Editing a minibinder against a Fido domain protein

A tryptophan, with its broad, flat indole ring, is the most distinctive residue at this site on a Fido domain-containing protein from Mycobacteriaceae. The binder is a 79-residue design with three helices.

Target sequence: MPTPEEVELVIAGVLGSPPRMADRGLLAACVARPAVQFDGQDAYPRVWDKAAALLHSVATSHCLREENVMAGWAACWLLLGLNDHHLSPDLDAAAATDFLREVGADELTWQQIAERLPEFAR

Starting binder: MSELEEILAEFARLFRRKYKDLIEKIREEARELAEEKYDSPEEALLFAIMLMAAFQPFIFEDYREDLKELRERLRRRRR

Predicted starting complex, target first:
């Protein structure tokens, strides 16, 4: 599982500069969400579920002052890669952009996001 | 600037320098797609999507040890 510091590093790599933080504690909460358990069972059992929870939280929580959708994608990318889930190098970038805009507008539940994310995998 | 911000800035600088030509090619492709598909700029998000898709194999297959080293450095700083 990625740490808040690792997520922040990936976001900085994508943005080309350190992210402008609105609330570091909120970022940490977003990053902790995928590992949450109830009664010893994962709230997000599959890697796709964990990635969806992370993407949704970062994209909609305003933990950054700006670019939360892009940051959510970067965090999701890191979690997937660390868990041997691979995005396609040739994914449909326009489709992914439309999808991510829906995520950022809070138009999708985390379950719907988890159903959609594999469409961009290889 | 905090010590964490300095580490993040150094990582971003090194990454951009090492893959400068490829990153610029991806940015141009993102710009062209944004202008073609969206009639308005979506360039930044398209660039992020395309960049991350292109670099995931490099990071998790070719540069795995560099990522592990960075994670260890950050754990020491958190303590």
């Amino acid at each position: 599982m990625p740490t808040p510091e690792e997520v922040e590093l990936v976001i900085a790599g994508v943005l080309g500069s350190p992210p402008r933080m609105a609330d570091r504690g909120l970022l940490a909460a977003c990053v902790a969400r995928p590992a949450v358990q109830f009664d010893g069972q994962d709230a997000y059992p599959r890697v796709w579920d964990k990635a969806a929870a992370l993407l949704h939280s970062v994209a909609t929580s305003h933990c950054l002052r700006e670019e939360n959708v892009m940051a959510g994608w970067a965090a999701c990318w890191l979690l997937l890669g660390l868990n041997d889930h691979h995005l396609s190098p040739d994914l449909d970038a326009a489709a992914a952009t439309d999808f991510l805009r829906e995520v950022g507008a809070d138009e999708l539940t985390w379950q719907q996001i988890a159903e959609r994310l594999p469409e961009f995998a290889r | 600037m905090s010590e964490l911000e300095e580490i993040l800035a150094e990582f971003a600088r090194l990454f951009r320098r090492k893959y400068k030509d490829l990153i610029e090619k991806i940015r141009e492709e993102a710009r062209e797609l944004a202008e073609e598909k969206y009639d308005s700029p979506e360039e930044a998000l398209l660039f992020a999507i395309m960049l991350m898709a292109a670099f995931q194999p490099f990071i998790f297959e070719d540069y795995r040890e560099d990522l592990k080293e960075l994670r260890e450095r950050l754990r020491r700083r958190r303590r």

All structures and effects of sequence changes here are inferred by computation rather than measured. The tryptophan is the target's Trp77. Every edit is made in the binder, and each round is compared with the reference, the best design so far, which is initially the starting one.

Problem 1. Predict the outcome of leucine 46 to phenylalanine on complex formation.

Solution. Complex formation is predicted to be strongly disfavoured. The leucine, in helix 2, rests against the target's Ala93, and the variant finds no reliable placement. A rigid ring may be too bulky here. The reference stands.

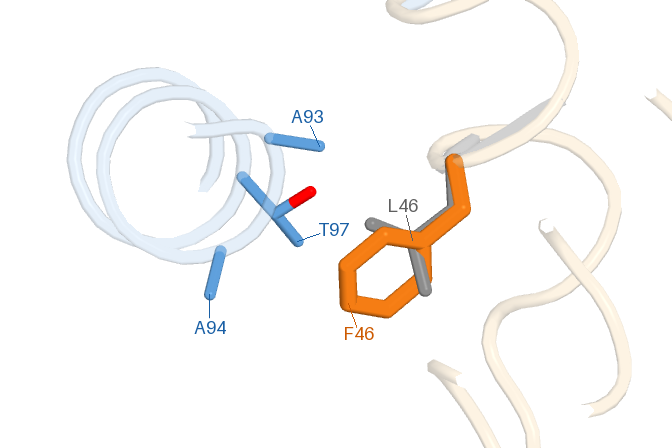
Leucine 46 to phenylalanine near target Ala93, Ala94 and Thr97, with the old side chain gray, the new one orange and the target blue. The close-ups each come from a single predicted structure, whose polar contacts are dashed; the description keeps to bonds found in a majority of the models.

Problem 2. What's the verdict on glutamate 5 to arginine?

Solution. Unfavourable, with much weaker predicted binding, so the edit is dropped. This helix 1 glutamate only grazes the target's Pro18, yet the variant cannot be placed with confidence. The new positive charge may be repelled by the target's nearby Arg24.

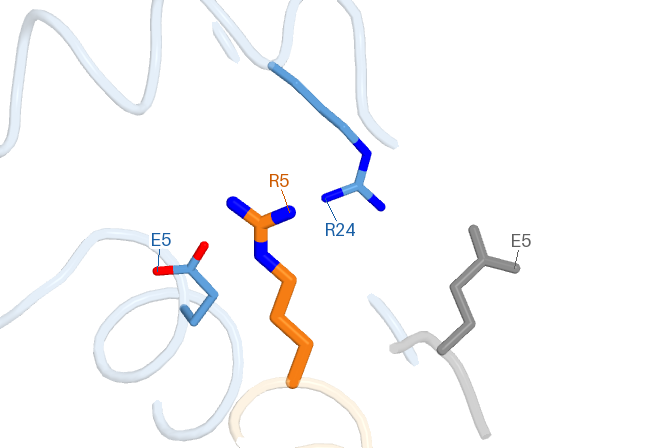
Glutamate 5 to arginine, laid onto the earlier pose, with target Glu5 and Arg24.

Problem 3. Does leucine 46 to tyrosine impair binding?

Solution. Yes, predicted binding is impaired, and the reference stays. Tyrosine reaches beyond the target's Ala93 to Ala94 and Thr97, but the binder's Tyr38 loses its contact with Thr97 and its hydrogen bonds to Asp98 and the Ala94 backbone. The ring seems to crowd out a useful neighbour. Why it fares less badly than phenylalanine is unclear.

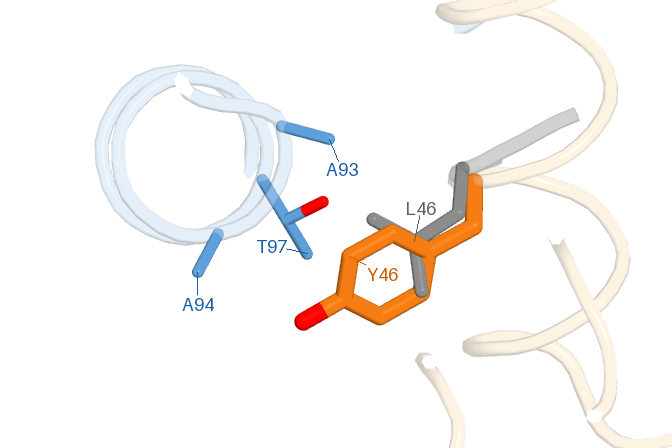
Leucine 46 to tyrosine, with target Ala93, Ala94 and Thr97.

Problem 4. What do tyrosine 38 to arginine, methionine 52 to arginine and arginine 78 to asparagine together do to affinity?

Solution. They sharply reduce predicted affinity and are discarded. No dependable complex emerges. The binder gives up the loop tyrosine's hydrogen bonds and puts a charge where helix 2's methionine meets the target's nonpolar Val14, Trp73, Ala74 and Trp77. Either could be costly. The arginine in helix 3 has no lasting contact to lose.

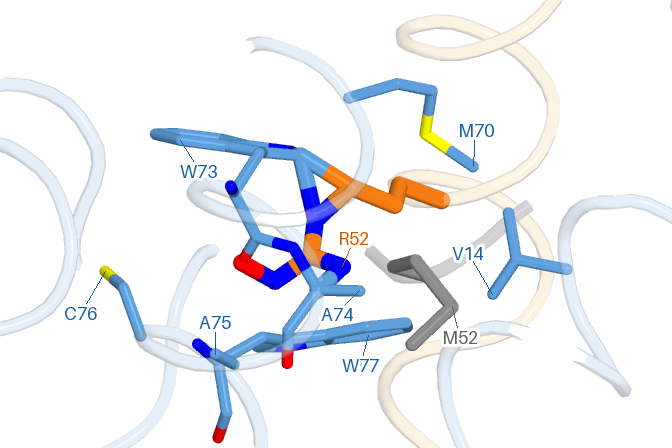
Methionine 52 to arginine, with target residues including Val14, Trp73, Ala74 and Trp77.

Problem 5. Would alanine 12 to glycine, leucine 46 to methionine and isoleucine 59 to valine make a stronger or a weaker candidate?

Solution. Much weaker, the prediction suggests, with no trustworthy pose, and none is kept. The original residues respectively brush the target's Ala12 and lie against Ala93 and Trp77. Glycine may loosen helix 1 and valine may shorten helix 3's reach, but the effects cannot be separated.

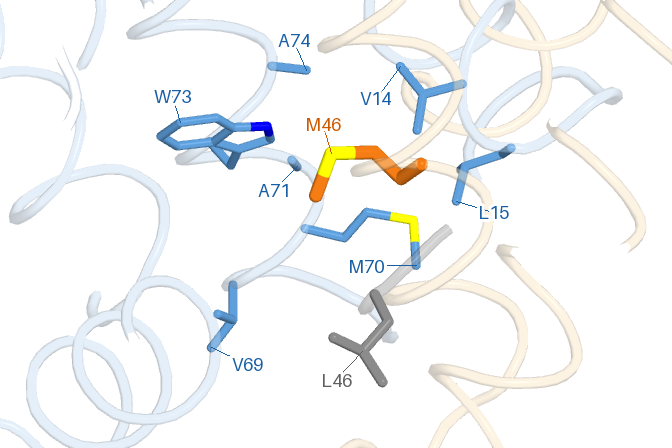
Leucine 46 to methionine, laid onto the earlier pose, with target residues including Val14, Met70 and Trp73.

Problem 6. With phenylalanine 47 to valine, does the binder hold on more tightly?

Solution. Seemingly not; its predicted grip loosens greatly, and the reference stands. This helix 2 ring hardly meets the target's Val14, so contacts do not explain why the placement becomes uncertain. It may support the binder's own fold.

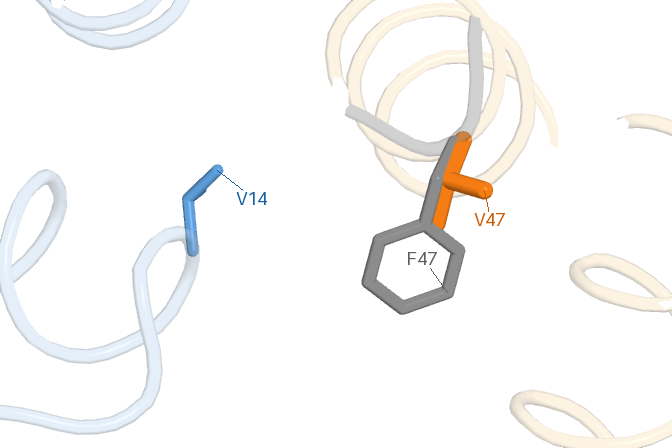
Phenylalanine 47 to valine, with target Val14.

Problem 7. Predict the outcome of isoleucine 7 to valine on complex formation.

Solution. Complex formation is predicted to be strongly disfavoured, and isoleucine stays. This helix 1 residue makes no regular contact with the target, yet removing one carbon leaves the pose unresolved. The interface offers no explanation.

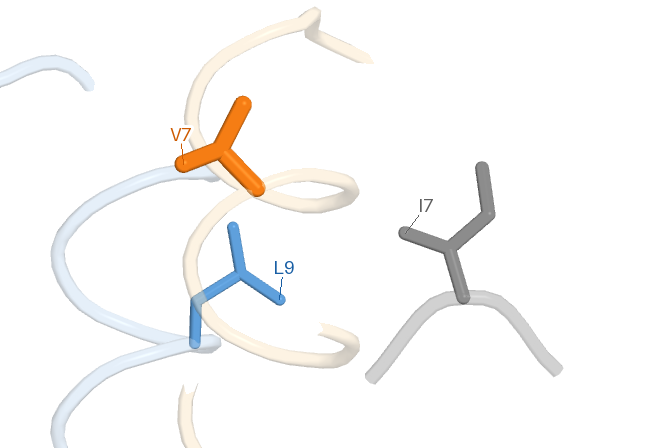
Isoleucine 7 to valine, laid onto the earlier pose, with target Leu9.

Problem 8. What's the verdict on leucine 45 to alanine?

Solution. Unfavourable, with far weaker predicted binding and no settled pose. From helix 2, leucine nestles among the target's Val69, Met70, Thr97 and Leu100. A lone methyl group probably leaves this largely nonpolar patch unfilled. Leucine is retained.

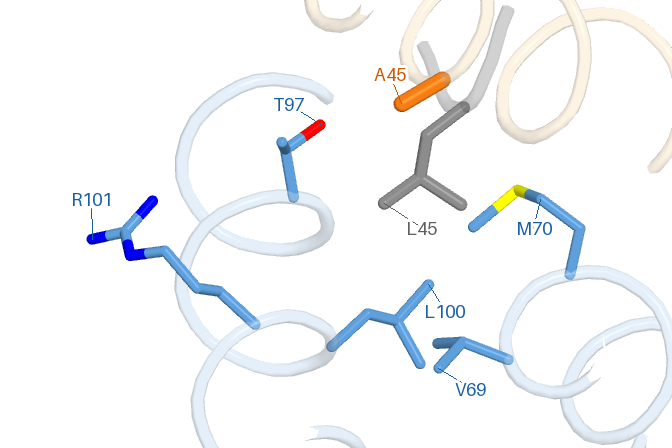
Leucine 45 to alanine, with target Val69, Met70, Thr97, Leu100 and Arg101.

Problem 9. Do glutamate 5 to methionine, leucine 33 to valine and leucine 74 to methionine impair binding?

Solution. Yes, predicted binding is severely impaired, and all are dropped. The first two, in helix 1, originally skim the target's Pro18 and its Ala93 and Ala94, respectively, while the third, in helix 3, leans on the target's Glu5. The variant has no credible placement, and these modest contacts identify no culprit.

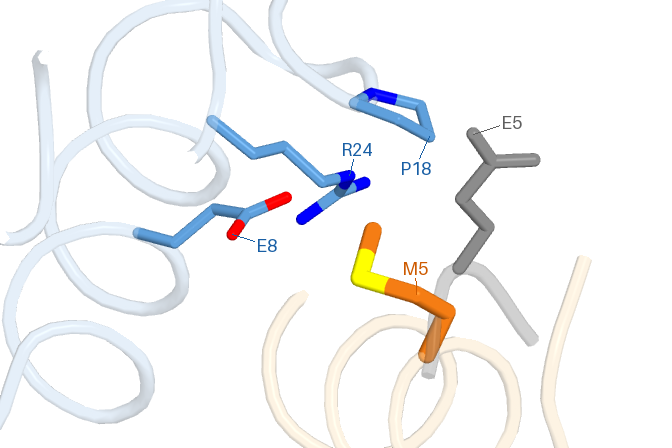
Glutamate 5 to methionine, laid onto the earlier pose, with target Glu8, Pro18 and Arg24.

Problem 10. What does phenylalanine 47 to histidine do to affinity?

Solution. It greatly reduces predicted affinity, so the reference stays. Histidine keeps a ring near the target's Val14, but the pose is as uncertain as with valine. Together, the two rounds suggest that this position needs both size and nonpolar character.

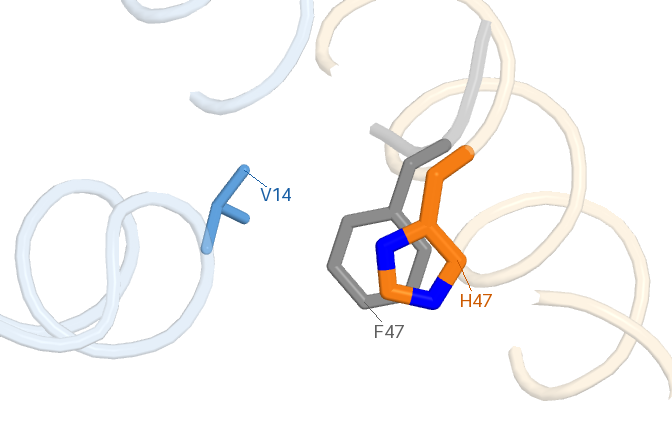
Phenylalanine 47 to histidine, with target Val14.

Problem 11. Would methionine 52 to arginine, alanine 53 to isoleucine and leucine 67 to glycine make a stronger or a weaker candidate?

Solution. Far weaker in the prediction, with no convincing pose, and the set is rejected. Charge again replaces the methionine beside the target's Trp77, and bulk replaces the alanine against its Leu91. Glycine could destabilise helix 3, although the leucine has no consistent target contact. Any of these might be responsible.

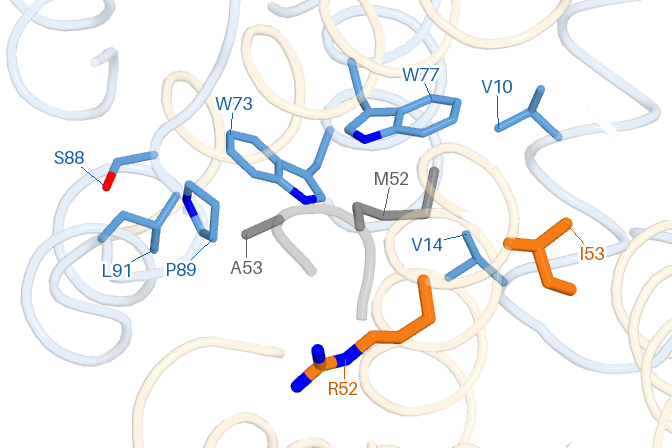
Methionine 52 to arginine and alanine 53 to isoleucine, laid onto the earlier pose, with target residues including Val14, Trp77 and Leu91.

Problem 12. With tyrosine 63 to phenylalanine, does the binder hold on more tightly?

Solution. Seemingly yes: predicted binding improves, and this becomes the reference. The helix 3 tyrosine has no stable target contact, whereas phenylalanine settles against Trp77, as does the binder's Phe55. Removing the hydroxyl probably suits these nonpolar surroundings. The binder's Arg16 also gains a hydrogen bond to the target's Gly13 backbone, while its Gln56 loses a contact with Trp77 and a hydrogen bond to the Leu87 backbone.

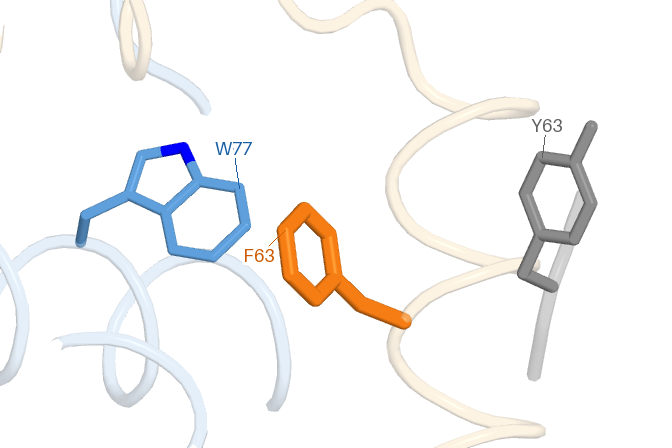
Tyrosine 63 to phenylalanine, with the old binder laid onto the new pose, beside target Trp77.

Problem 13. Predict the outcome of glutamate 5 to aspartate, phenylalanine 15 to tyrosine and leucine 70 to isoleucine on complex formation.

Solution. Complex formation is predicted to be disfavoured, and none is carried forward. In helix 1, aspartate gains a salt bridge to the target's Arg24, but tyrosine retains little of phenylalanine's contact with Gly13. In helix 3, isoleucine loses leucine's hold on the target's Glu5 and Leu9, and the binder's Phe63 leaves Trp77. The lost packing apparently outweighs the new charge pair.

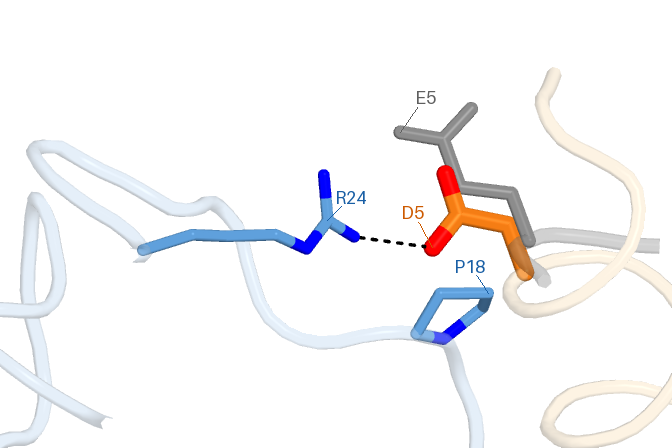
Glutamate 5 to aspartate, with target Pro18 and Arg24.

Problem 14. What's the verdict on leucine 70 to phenylalanine?

Solution. Favourable: predicted binding improves greatly, giving a new reference. The ring keeps the target's Leu9 but gives up its Glu5. Along helix 3, the binder's Arg64, Leu67 and Arg71 gain contacts with the target's Leu82, Leu78 and Glu6, respectively. The larger side chain may seat this whole helix better, even though the binder's Leu4 and Arg16 lose contacts.

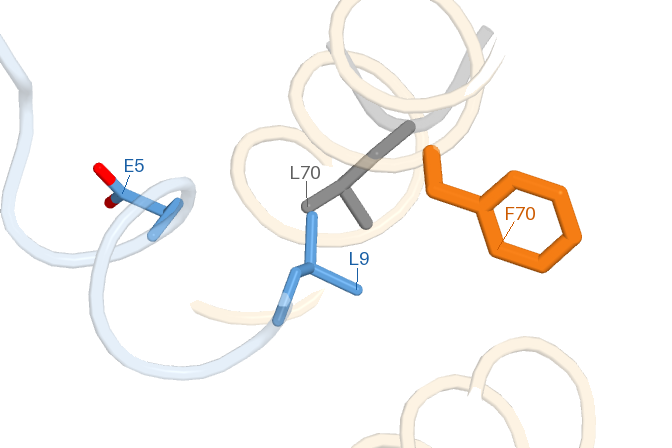
Leucine 70 to phenylalanine, with target Glu5 and Leu9.

Problem 15. Does phenylalanine 60 to arginine impair binding?

Solution. Yes, predicted binding is badly impaired, and phenylalanine stays. This helix 3 ring lies against the target's Trp77, Leu78, Gly81 and Leu82. Arginine keeps none of these contacts, probably because its charge is ill suited to an oily surface. The binder's Pro57 and Leu67 also lose contacts, and gains elsewhere do not compensate.

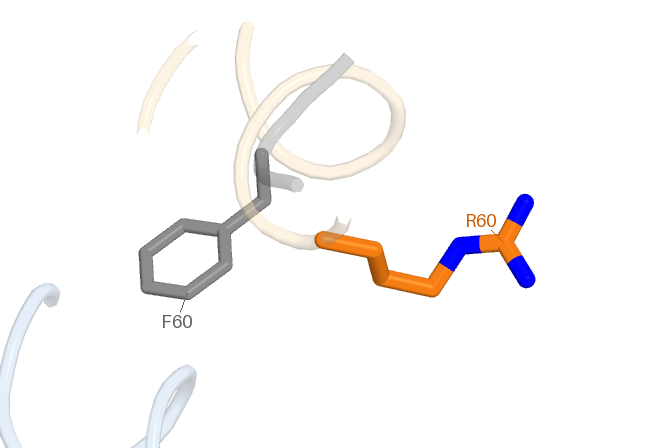
Phenylalanine 60 to arginine, with the old binder laid onto the new pose and no target residue close enough to draw.

Problem 16. What do alanine 44 to valine, isoleucine 49 to serine and methionine 52 to asparagine do to affinity?

Solution. They steeply reduce predicted affinity, so the reference stands. All three helix 2 positions disengage: 44 from a faint touch on the target's Met70, 49 from Trp73, Leu91, Leu100 and their neighbours, and 52 from Val14, Trp73 and Trp77. The binder shifts, and its Glu42 loses a salt bridge to the target's Arg101. Small polar groups probably cannot replace this hydrophobic packing, though no edit is isolated.

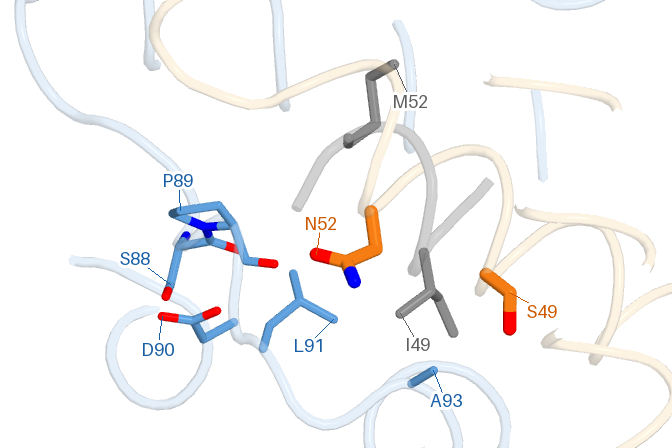
Isoleucine 49 to serine and methionine 52 to asparagine, with the old binder laid onto the new pose, near target residues including Pro89, Leu91 and Ala93.

Problem 17. Would alanine 9 to glutamate make a stronger or a weaker candidate?

Solution. Neither; it is predicted to be about equivalent and is not adopted. Both side chains touch the target's Pro18 from helix 1, and little changes elsewhere. The charge may be tolerated because it can face water.

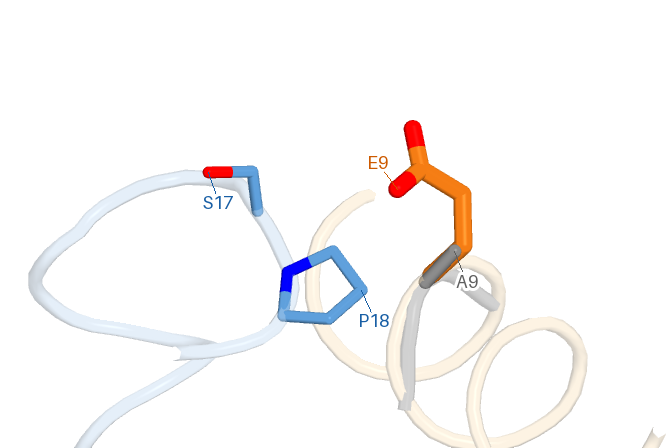
Alanine 9 to glutamate, with target Ser17 and Pro18.

Problem 18. With arginine 16 to lysine, methionine 52 to leucine and glutamine 56 to aspartate, does the binder hold on more tightly?

Solution. Seemingly yes: predicted binding improves, and all three enter the reference. Leucine keeps the target's Val14 and Trp77, including a backbone hydrogen bond, and trades Trp73 for Ala74. Lysine loses arginine's slight contact with the target's Gly16, and the loop aspartate loses glutamine's hydrogen bond to its Arg122. The binder's Leu45 and Phe60 gain contacts with the target's Arg101 and His86, respectively. Nonpolar packing may be refined, but no single edit earns the credit.

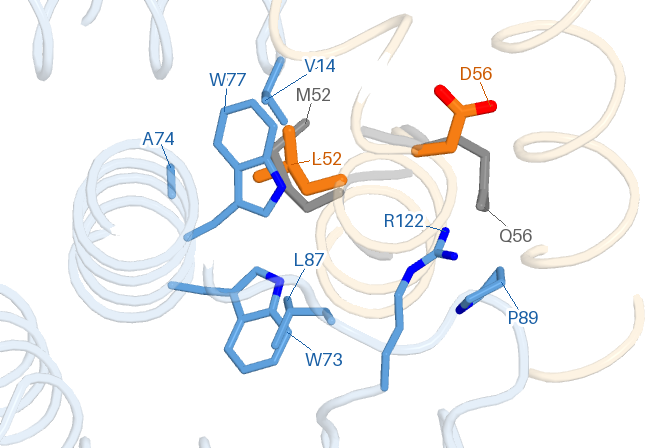
Methionine 52 to leucine and glutamine 56 to aspartate, with target residues including Val14, Ala74, Trp77 and Arg122.

This last reference is the best design overall. It carries the edits of rounds 12, 14 and 18, has a confidently modelled interface and is predicted to bind far better than the start.

Final binder: MSELEEILAEFARLFKRKYKDLIEKIREEARELAEEKYDSPEEALLFAIMLLAAFDPFIFEDFREDLKEFRERLRRRRR

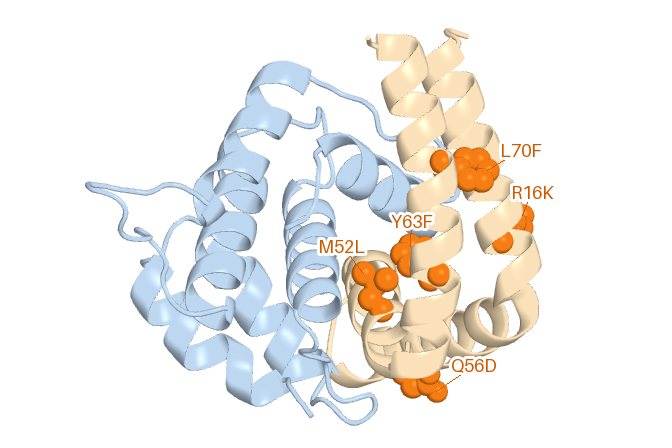
The final complex, with the target pale blue, the binder pale orange and the side chains that differ from the start as orange spheres.

The predictions favour nonpolar cover around the target's Trp77, supplied by the binder's Leu52, Phe55, Phe60 and Phe63. They also favour phenylalanine at binder position 70, against the target's Leu9, and sizeable aliphatic side chains at 45 and 49, facing its Met70, Trp73 and Leu100. Polar contacts border this surface: the binder's Tyr38, Glu42 and Arg71 pair with the target's Asp98, Arg101 and Glu6, respectively.

In the binder, the predictions argue against rings at 46, arginine at 5 or 60 and a small residue at 45. Evidence against polar residues at 49 and 52 comes only from combined edits. Ile7 and Phe47 appear best left alone, even though they scarcely meet the target.